# Tuning a minibinder against a HicB family protein

The target is a HicB family protein from Acaryochloris marina.

Target sequence: MKYKGYESVVEFDANDQIFFGRVLGIRDVIAFDGQTADELKQSFHNVIDDYLADCQQVGKDPSQSK

Starting binder sequence: PPEFLKKYIYADGGPPGHKIVFLDEVVEEIRKNYSNPEDIVILMILFAEEVKSSKQKMIFKQILKALVEDGLISEENKKEILSHLQ

Modelled complex:
């Protein structure tokens, strides 16, 4: 999935019966999960928006996917 | 395992949930509390026992990668620690 220039991959956790995703190409960990495709997509958008807000709040330049 | 590390692997809620970990912060906290690689290896082996889900394992592995990149542990240390994951 892609959002605001960030790219992610998704996996299925069979033990917890949930999809989880992570953002690619950056050092920091940006992870998200969801039980449905719609929940997963919303979770991805939310975590990216939160990451950008957290970076601004602490004065950190956000990493970009490369 | 120390409480300060647990906060980095646990989600900020149930499904749907998400987690942001600034790895520079994690490395700096470990550096403040541990002065040599041997103690860090012991710490991370104990922490590996708390790691259960695929998301938690991914976060744990990224922490180890950052510890190697920043010179706190060796690749050999990382391999040893990883052998304790389930």
């Amino acid at each position: 999935m892609k959002y605001k220039g960030y790219e992610s991959v998704v996996e299925f956790d069979a033990n917890d019966q949930i999809f989880f995703g992570r953002v690619l190409g950056i050092r920091d960990v940006i992870a998200f999960d969801g039980q449905t495709a719609d929940e997963l997509k919303q979770s991805f958008h939310n975590v990216i928006d939160d990451y950008l807000a957290d970076c601004q709040q602490v004065g950190k330049d956000p990493s970009q996917s490369k | 395992p120390p409480e300060f590390l647990k906060k980095y692997i646990y989600a900020d809620g149930g499904p749907p949930g998400h987690k942001i970990v600034f790895l520079d912060e994690v490395v700096e906290e470990i550096r403040k509390n541990y002065s040599n690689p041997e103690d860090i290896v012991i710490l991370m082996i104990l922490f590996a026992e708390e790691v259960k889900s695929s998301k938690q394992k991914m976060i744990f592995k990224q922490i180890l990668k950052a510890l190697v990149e920043d010179g706190l542990i060796s690749e050999e240390n990382k391999k040893e620690i990883l052998s304790h994951l389930q």

All structures and mutation effects described here come from computation, and none has been measured in an experiment.

## The paired strand and its flanking loops

The first candidate, H18Q, is predicted to bind the target about as well as its parent, the starting design. The binder's His18 sits on a strand that pairs with the target, where it touches target Phe32 and Val47 and hydrogen bonds to Asp50. Glutamine keeps only the Val47 contact, which suggests that histidine gains little from the others. The mutation is not kept.

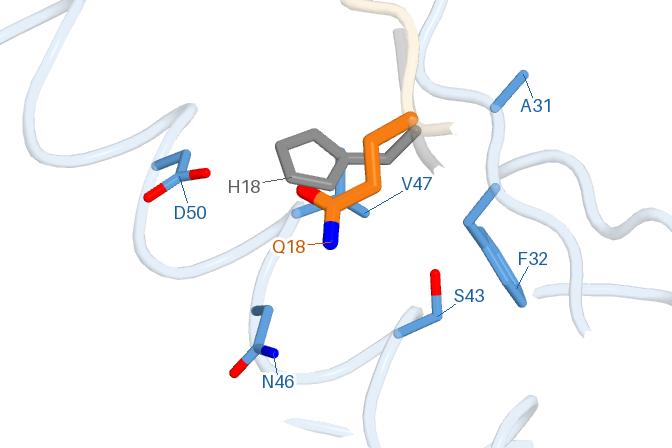
H18Q, with the old side chain in gray, the new one in orange, and target residues including Phe32, Val47 and Asp50 in blue. Dashes in these pictures mark polar contacts in a single prediction; the text counts only contacts that most of the models share.

Per the model, P15K/G17S probably leaves recognition of the target intact. In the loop before the strand, Lys15 retains proline's contact with target Ile18 but loses Gln35. On the strand, Ser17 adds a side-chain hydrogen bond to target Asp33. A loss and a gain may cancel, but this candidate cannot separate them, and the parent stays.

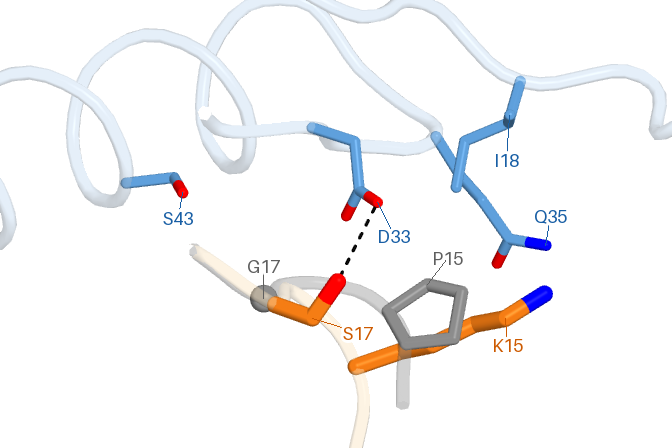
P15K/G17S beside target Ile18, Asp33, Gln35 and Ser43.

The thing to know about V21F is that it leaves the predicted interaction about the same. Valine and phenylalanine both lean against target Val29 and pair with its backbone. That pairing needs no particular side chain, and the larger ring finds no new partner. The binder keeps Val21.

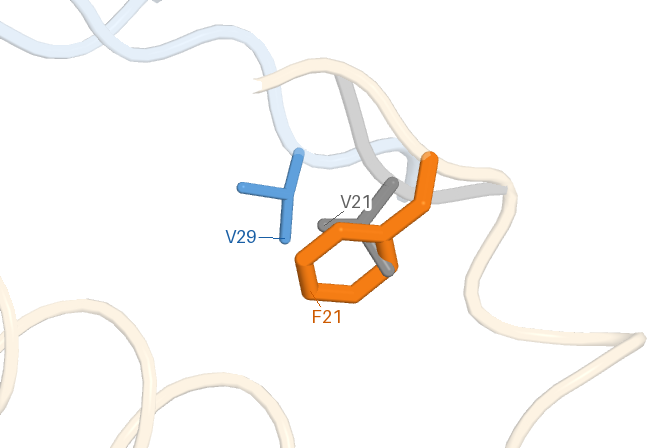
V21F next to target Val29.

For the H18F variant, modelled binding probably persists unchanged. Phenylalanine lies across target Phe32, Asn46, Val47 and Asp50, a broader patch than histidine covers, but it cannot hydrogen bond to Asp50. The extra coverage may simply make up for the missing bond, and the parent is retained.

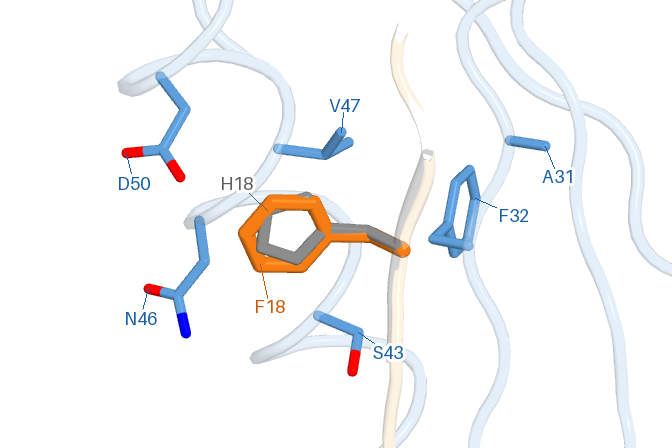
H18F among target Phe32, Asn46, Val47 and Asp50.

In terms of predicted binding, H18Y/F22W makes the binder superior to the parent. Tyr18 combines the reach of phenylalanine with a hydrogen bond to target Asp50. In the loop after the strand, Trp22 lays a larger ring against the same target residues as before: Asp28, Tyr51, Asp54, Cys55 and Lys60. Farther off, binder Gln62 gains a hydrogen bond to target Arg22. Either mutation could be responsible, and both pass into the new parent.

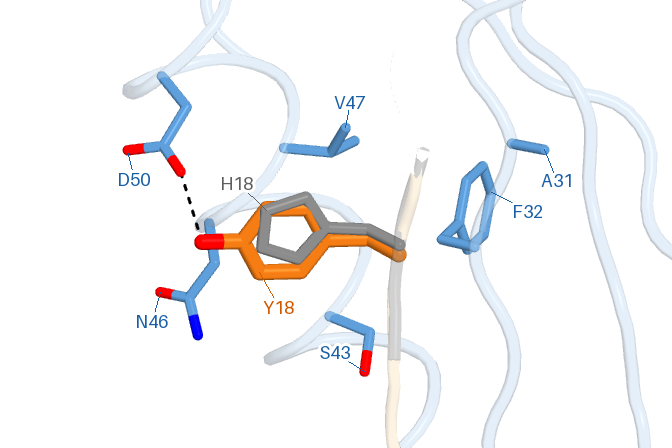
H18Y with target Phe32, Asn46, Val47 and Asp50.

The G17R/Y18I variant is expected to bind about as well as this new parent. Arg17 forms salt bridges with target Asp33 and Glu39, while Ile18 reaches target Ser43 but gives up Phe32, Asn46 and the hydrogen bond to Asp50. Binder Pro15 and Pro16 also lose their contacts. The new charge pairs may offset these losses, and neither mutation is adopted.

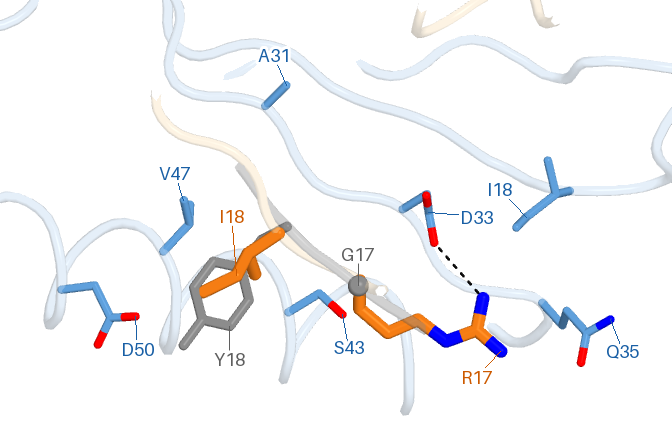
G17R/Y18I near target Asp33, Ser43, Val47 and Asp50.

## Around the target's Arg27

Per the model, D24L probably impairs recognition of the target. Binder Asp24, in the helix following the strand, forms a salt bridge with target Arg27. Leucine has no charge to offer and only grazes target Asp28, so the lost bridge is the likely cause. The aspartate stays.

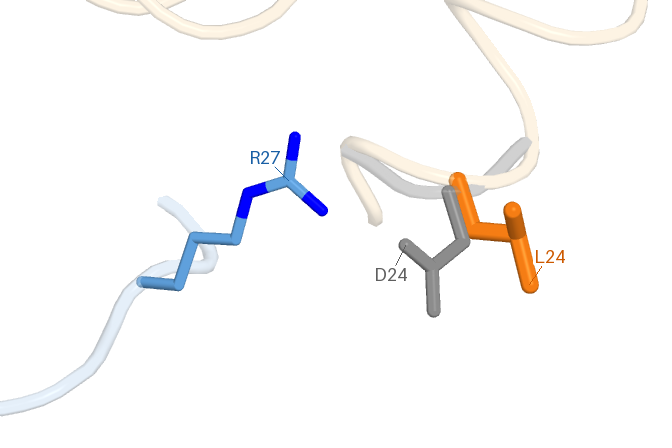
D24L beside target Arg27.

What matters about E69D is that it leaves the computed interaction essentially alone. Glu69, in the binder's fourth helix, also bridges to target Arg27, whereas the shorter aspartate hardly reaches it. This bridge appears more dispensable, perhaps because binder Asp24 and Asp70 already engage the same arginine. The parent is unchanged.

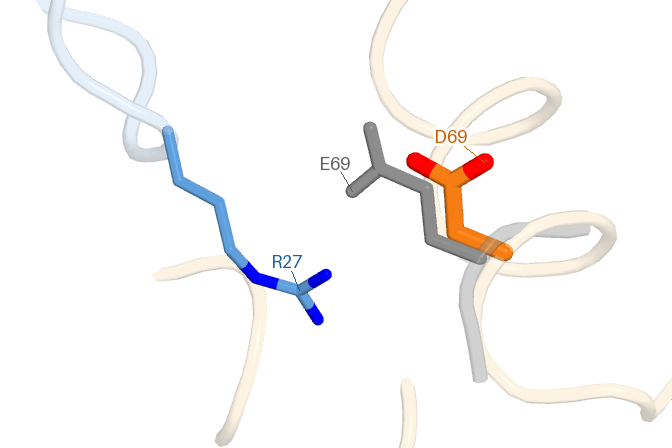
E69D beside target Arg27.

For the E69P variant, predicted binding again holds steady. Proline makes no lasting contact with the target, which supports the view that binder Glu69 contributes little. Contacts shift along the helix: binder Ile59 gains target Ala31, while binder Met58 loses target Val29 and binder Gln62 loses its hydrogen bond. The proline is not carried forward.

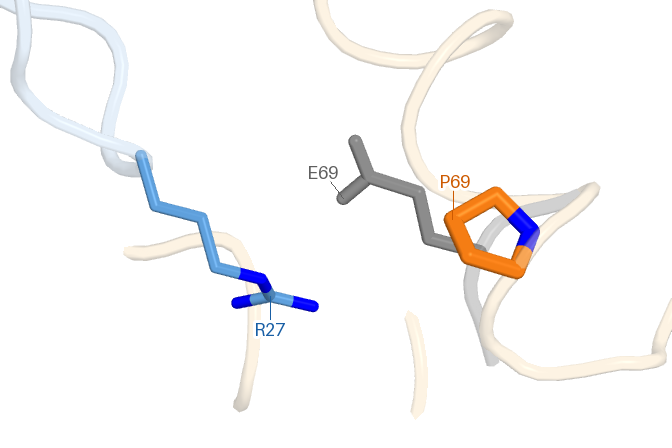
E69P with target Arg27.

## The strand's side chains and the neighboring helix

In terms of modelled binding, I20K makes the binder far inferior to the parent. Ile20 projects from the strand onto target Val47, Asp50 and Tyr51. Lysine keeps these neighbors, reaches target Ile30 and even forms a salt bridge with Asp54, although binder Pro15 and Pro16 disengage. Placing a charge in this largely hydrophobic site probably costs much more than the bridge returns, so the isoleucine remains.

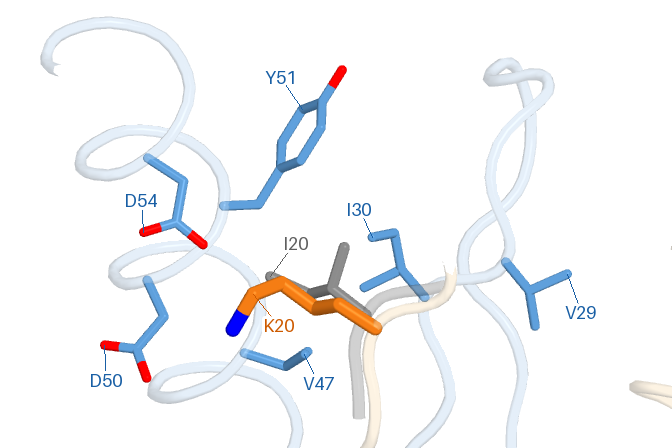
I20K among target Ile30, Val47, Asp50, Tyr51 and Asp54.

The I59M variant should, by prediction, bind as well as the parent. Ile59, on the binder's fourth helix, only brushes target Val29, while methionine settles against both Val29 and Ala31. However, binder Met58 loses its own contact with that valine, and binder Gln62 loses its hydrogen bond to target Arg22. This looks like an even trade, and it is not kept.

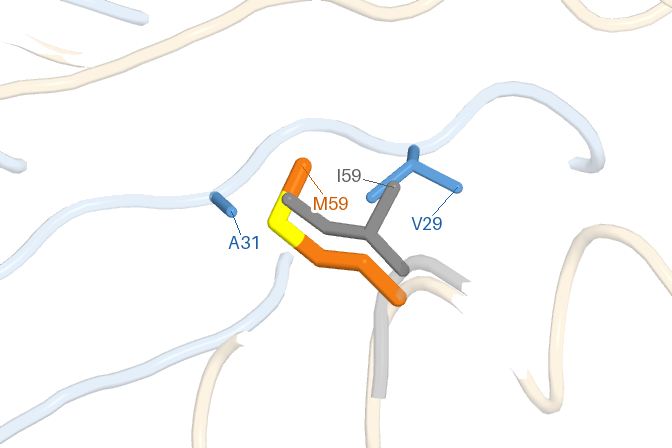
I59M next to target Val29 and Ala31.

According to the model, G17H/Y18M probably preserves recognition of the target. His17 rests against target Asp33 and hydrogen bonds to it. Met18 holds on to target Asn46 and Val47 but lets go of Phe32 and Asp50. As with G17R/Y18I, a gain at one position may hide a loss at the next. The parent stands.

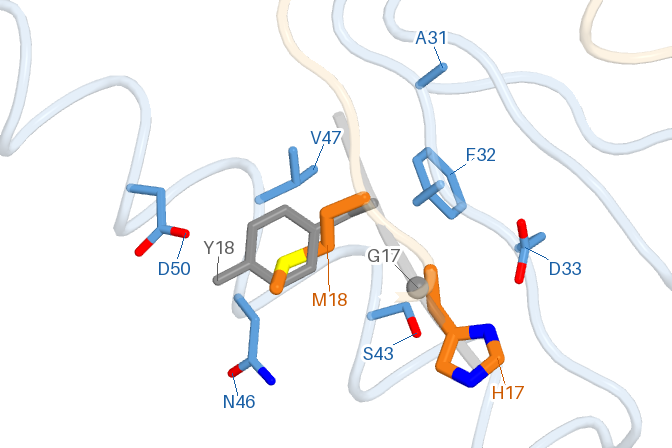
G17H/Y18M near target Phe32, Asp33, Asn46, Val47 and Asp50.

The thing to know about G17S alone is that it strengthens the predicted interaction. Serine preserves glycine's backbone bonds to target Asp33 and adds another through its hydroxyl. It may also steady the strand, being less flexible than glycine. Its earlier appearance brought no gain, but that candidate also carried P15K and lacked H18Y/F22W, so context seems to matter. Ser17 joins the parent.

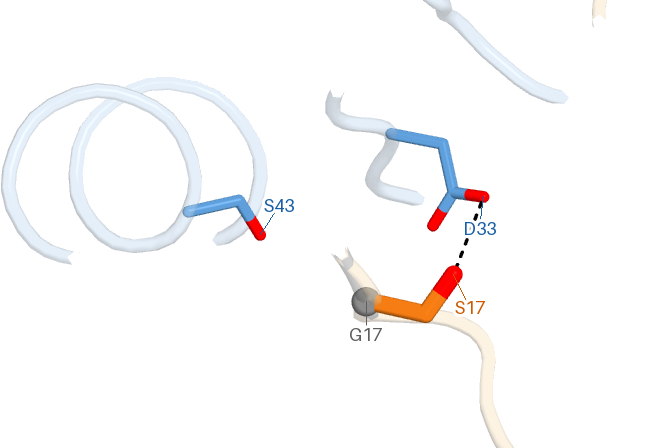
G17S with target Asp33 and Ser43.

For the Y18K variant, predicted binding deteriorates sharply. Tyr18 covers target Phe32, Asn46, Val47 and Asp50, but lysine finds no stable partner, even with that aspartate on offer. Binder Pro15 and Pro16 lose their contacts too. Since several uncharged residues are tolerated at position 18, the likely problem is a charge facing a partly hydrophobic patch. The tyrosine stays.

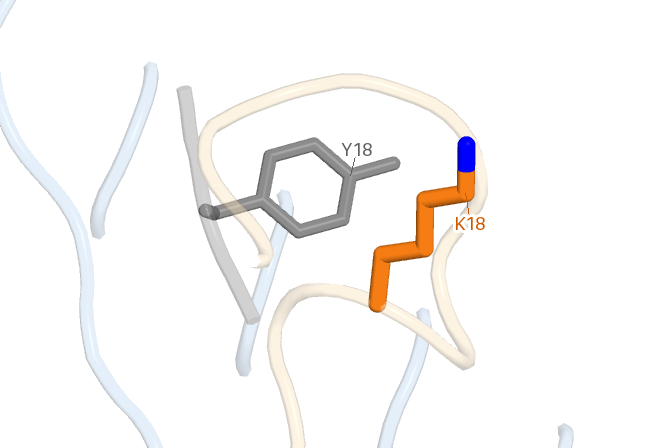
Y18K, with the old binder laid onto the new pose and no target residue near enough to draw.

## The periphery and the main contact face

In terms of computed binding, K52R puts the binder on par with the parent. Position 52 lies in a binder loop, where neither lysine nor arginine makes a persistent contact with the target. The swap also conserves the charge, so there is little to change. It is not adopted.

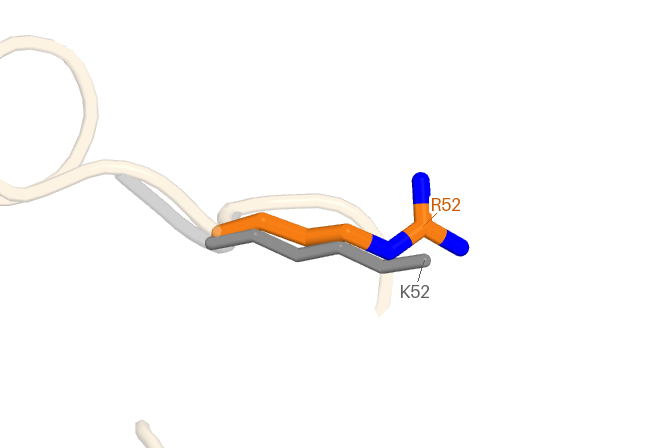
K52R, with no target residue close enough to show.

The S17Y/Y18F variant is expected to bind less tightly than the parent. Tyr17 maintains the backbone bonds to target Asp33 but lacks serine's side-chain bond. Phe18 covers the same patch as tyrosine without bonding to target Asp50. Removing both polar links plausibly explains the decline, though the share of each is unknown. Both mutations are discarded.

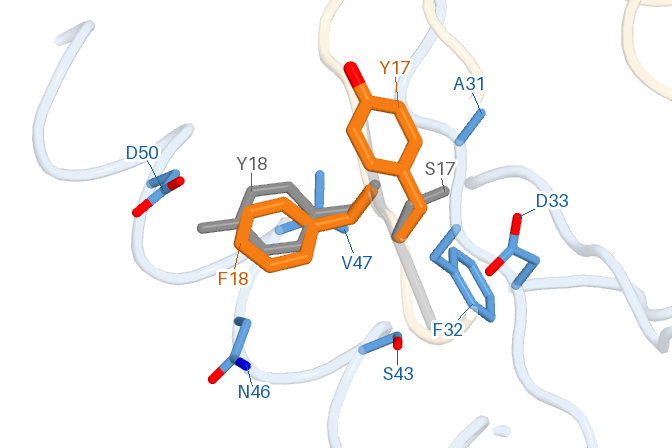
S17Y/Y18F near target Phe32, Asp33, Val47 and Asp50.

Per the model, N77Q probably leaves recognition of the target as it is. Asn77 sits in the binder's fifth helix without a sustained target contact, and the slightly longer glutamine makes none either. The parent keeps its asparagine.

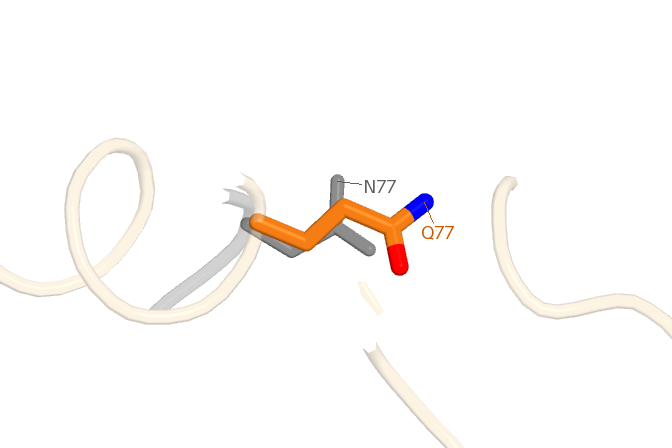
N77Q, with no target residue within drawing range.

The point about M58K is that it greatly weakens the predicted interaction. Met58, on the binder's fourth helix, nestles against target Arg22 and Val29. Lysine instead touches target Phe20 and bridges to Glu11, but its positive charge ends up near that of Arg22. Repulsion and lost hydrophobic contact probably outweigh the new bridge, and the methionine is retained.

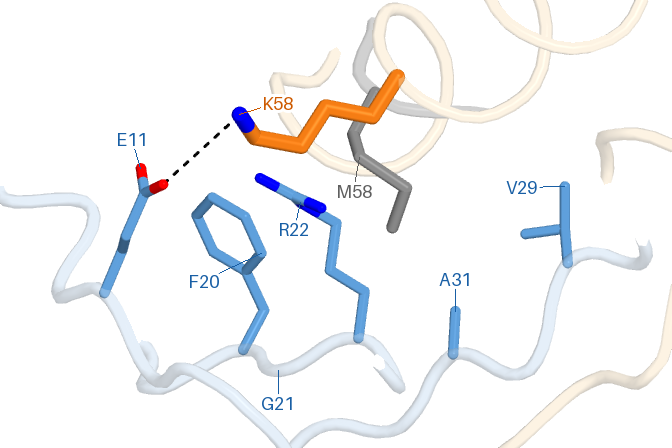
M58K among target Glu11, Phe20, Arg22 and Val29.

For the F4W variant, modelled binding probably improves. Position 4 is in the binder's first helix, and neither ring engages the target in a lasting way. The one change at the interface is that binder Lys55 loses touch with target Ala31, so the contacts do not explain the gain. Trp4 is carried forward.

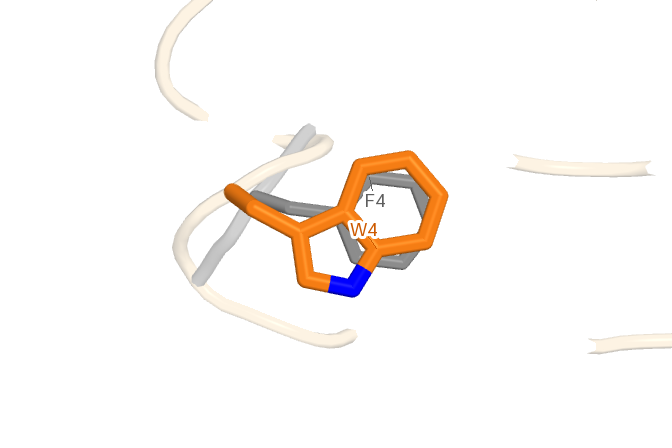
F4W, with no target residue near enough to appear.

## The interface as a whole

The best design carries F4W/G17S/H18Y/F22W. It is predicted to bind far better than the starting design, and its interface is modelled with confidence.

Final binder sequence: PPEWLKKYIYADGGPPSYKIVWLDEVVEEIRKNYSNPEDIVILMILFAEEVKSSKQKMIFKQILKALVEDGLISEENKKEILSHLQ

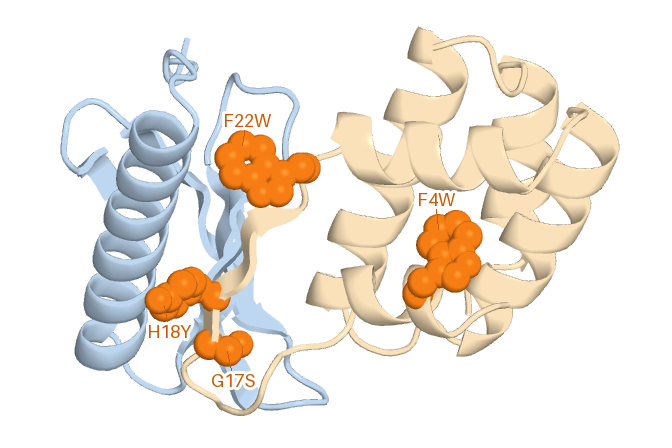
The final complex, with the target in pale blue, the binder in pale orange and the side chains of F4W/G17S/H18Y/F22W as orange spheres.

The predictions favor a binder whose strand, from position 17 to 21, pairs with the backbone of target Asp33, Ala31 and Val29. Position 17 does well with serine, a small hydrogen bond donor for target Asp33. Position 18 suits tyrosine, which covers target Phe32 and Val47 while bonding to Asp50, and position 20 suits a hydrophobic residue such as isoleucine. An aromatic ring at 22 fits against target Tyr51 and its neighbors, although the benefit of tryptophan there is seen only together with Tyr18.

Beyond the strand, the predictions favor an acidic residue at binder position 24 for target Arg27, and an uncharged, hydrophobic methionine at 58 beside target Arg22 and Val29. Tryptophan at binder position 4 helps for reasons that remain unclear, while positions 21, 52, 59, 69 and 77 tolerate the mutations tried without benefiting.

The changes to avoid most are lysines at binder positions 18, 20 and 58, even where they create a salt bridge. Replacing binder Asp24 with leucine, or giving up the side-chain hydrogen bonds at 17 and 18 together, is also predicted to weaken binding.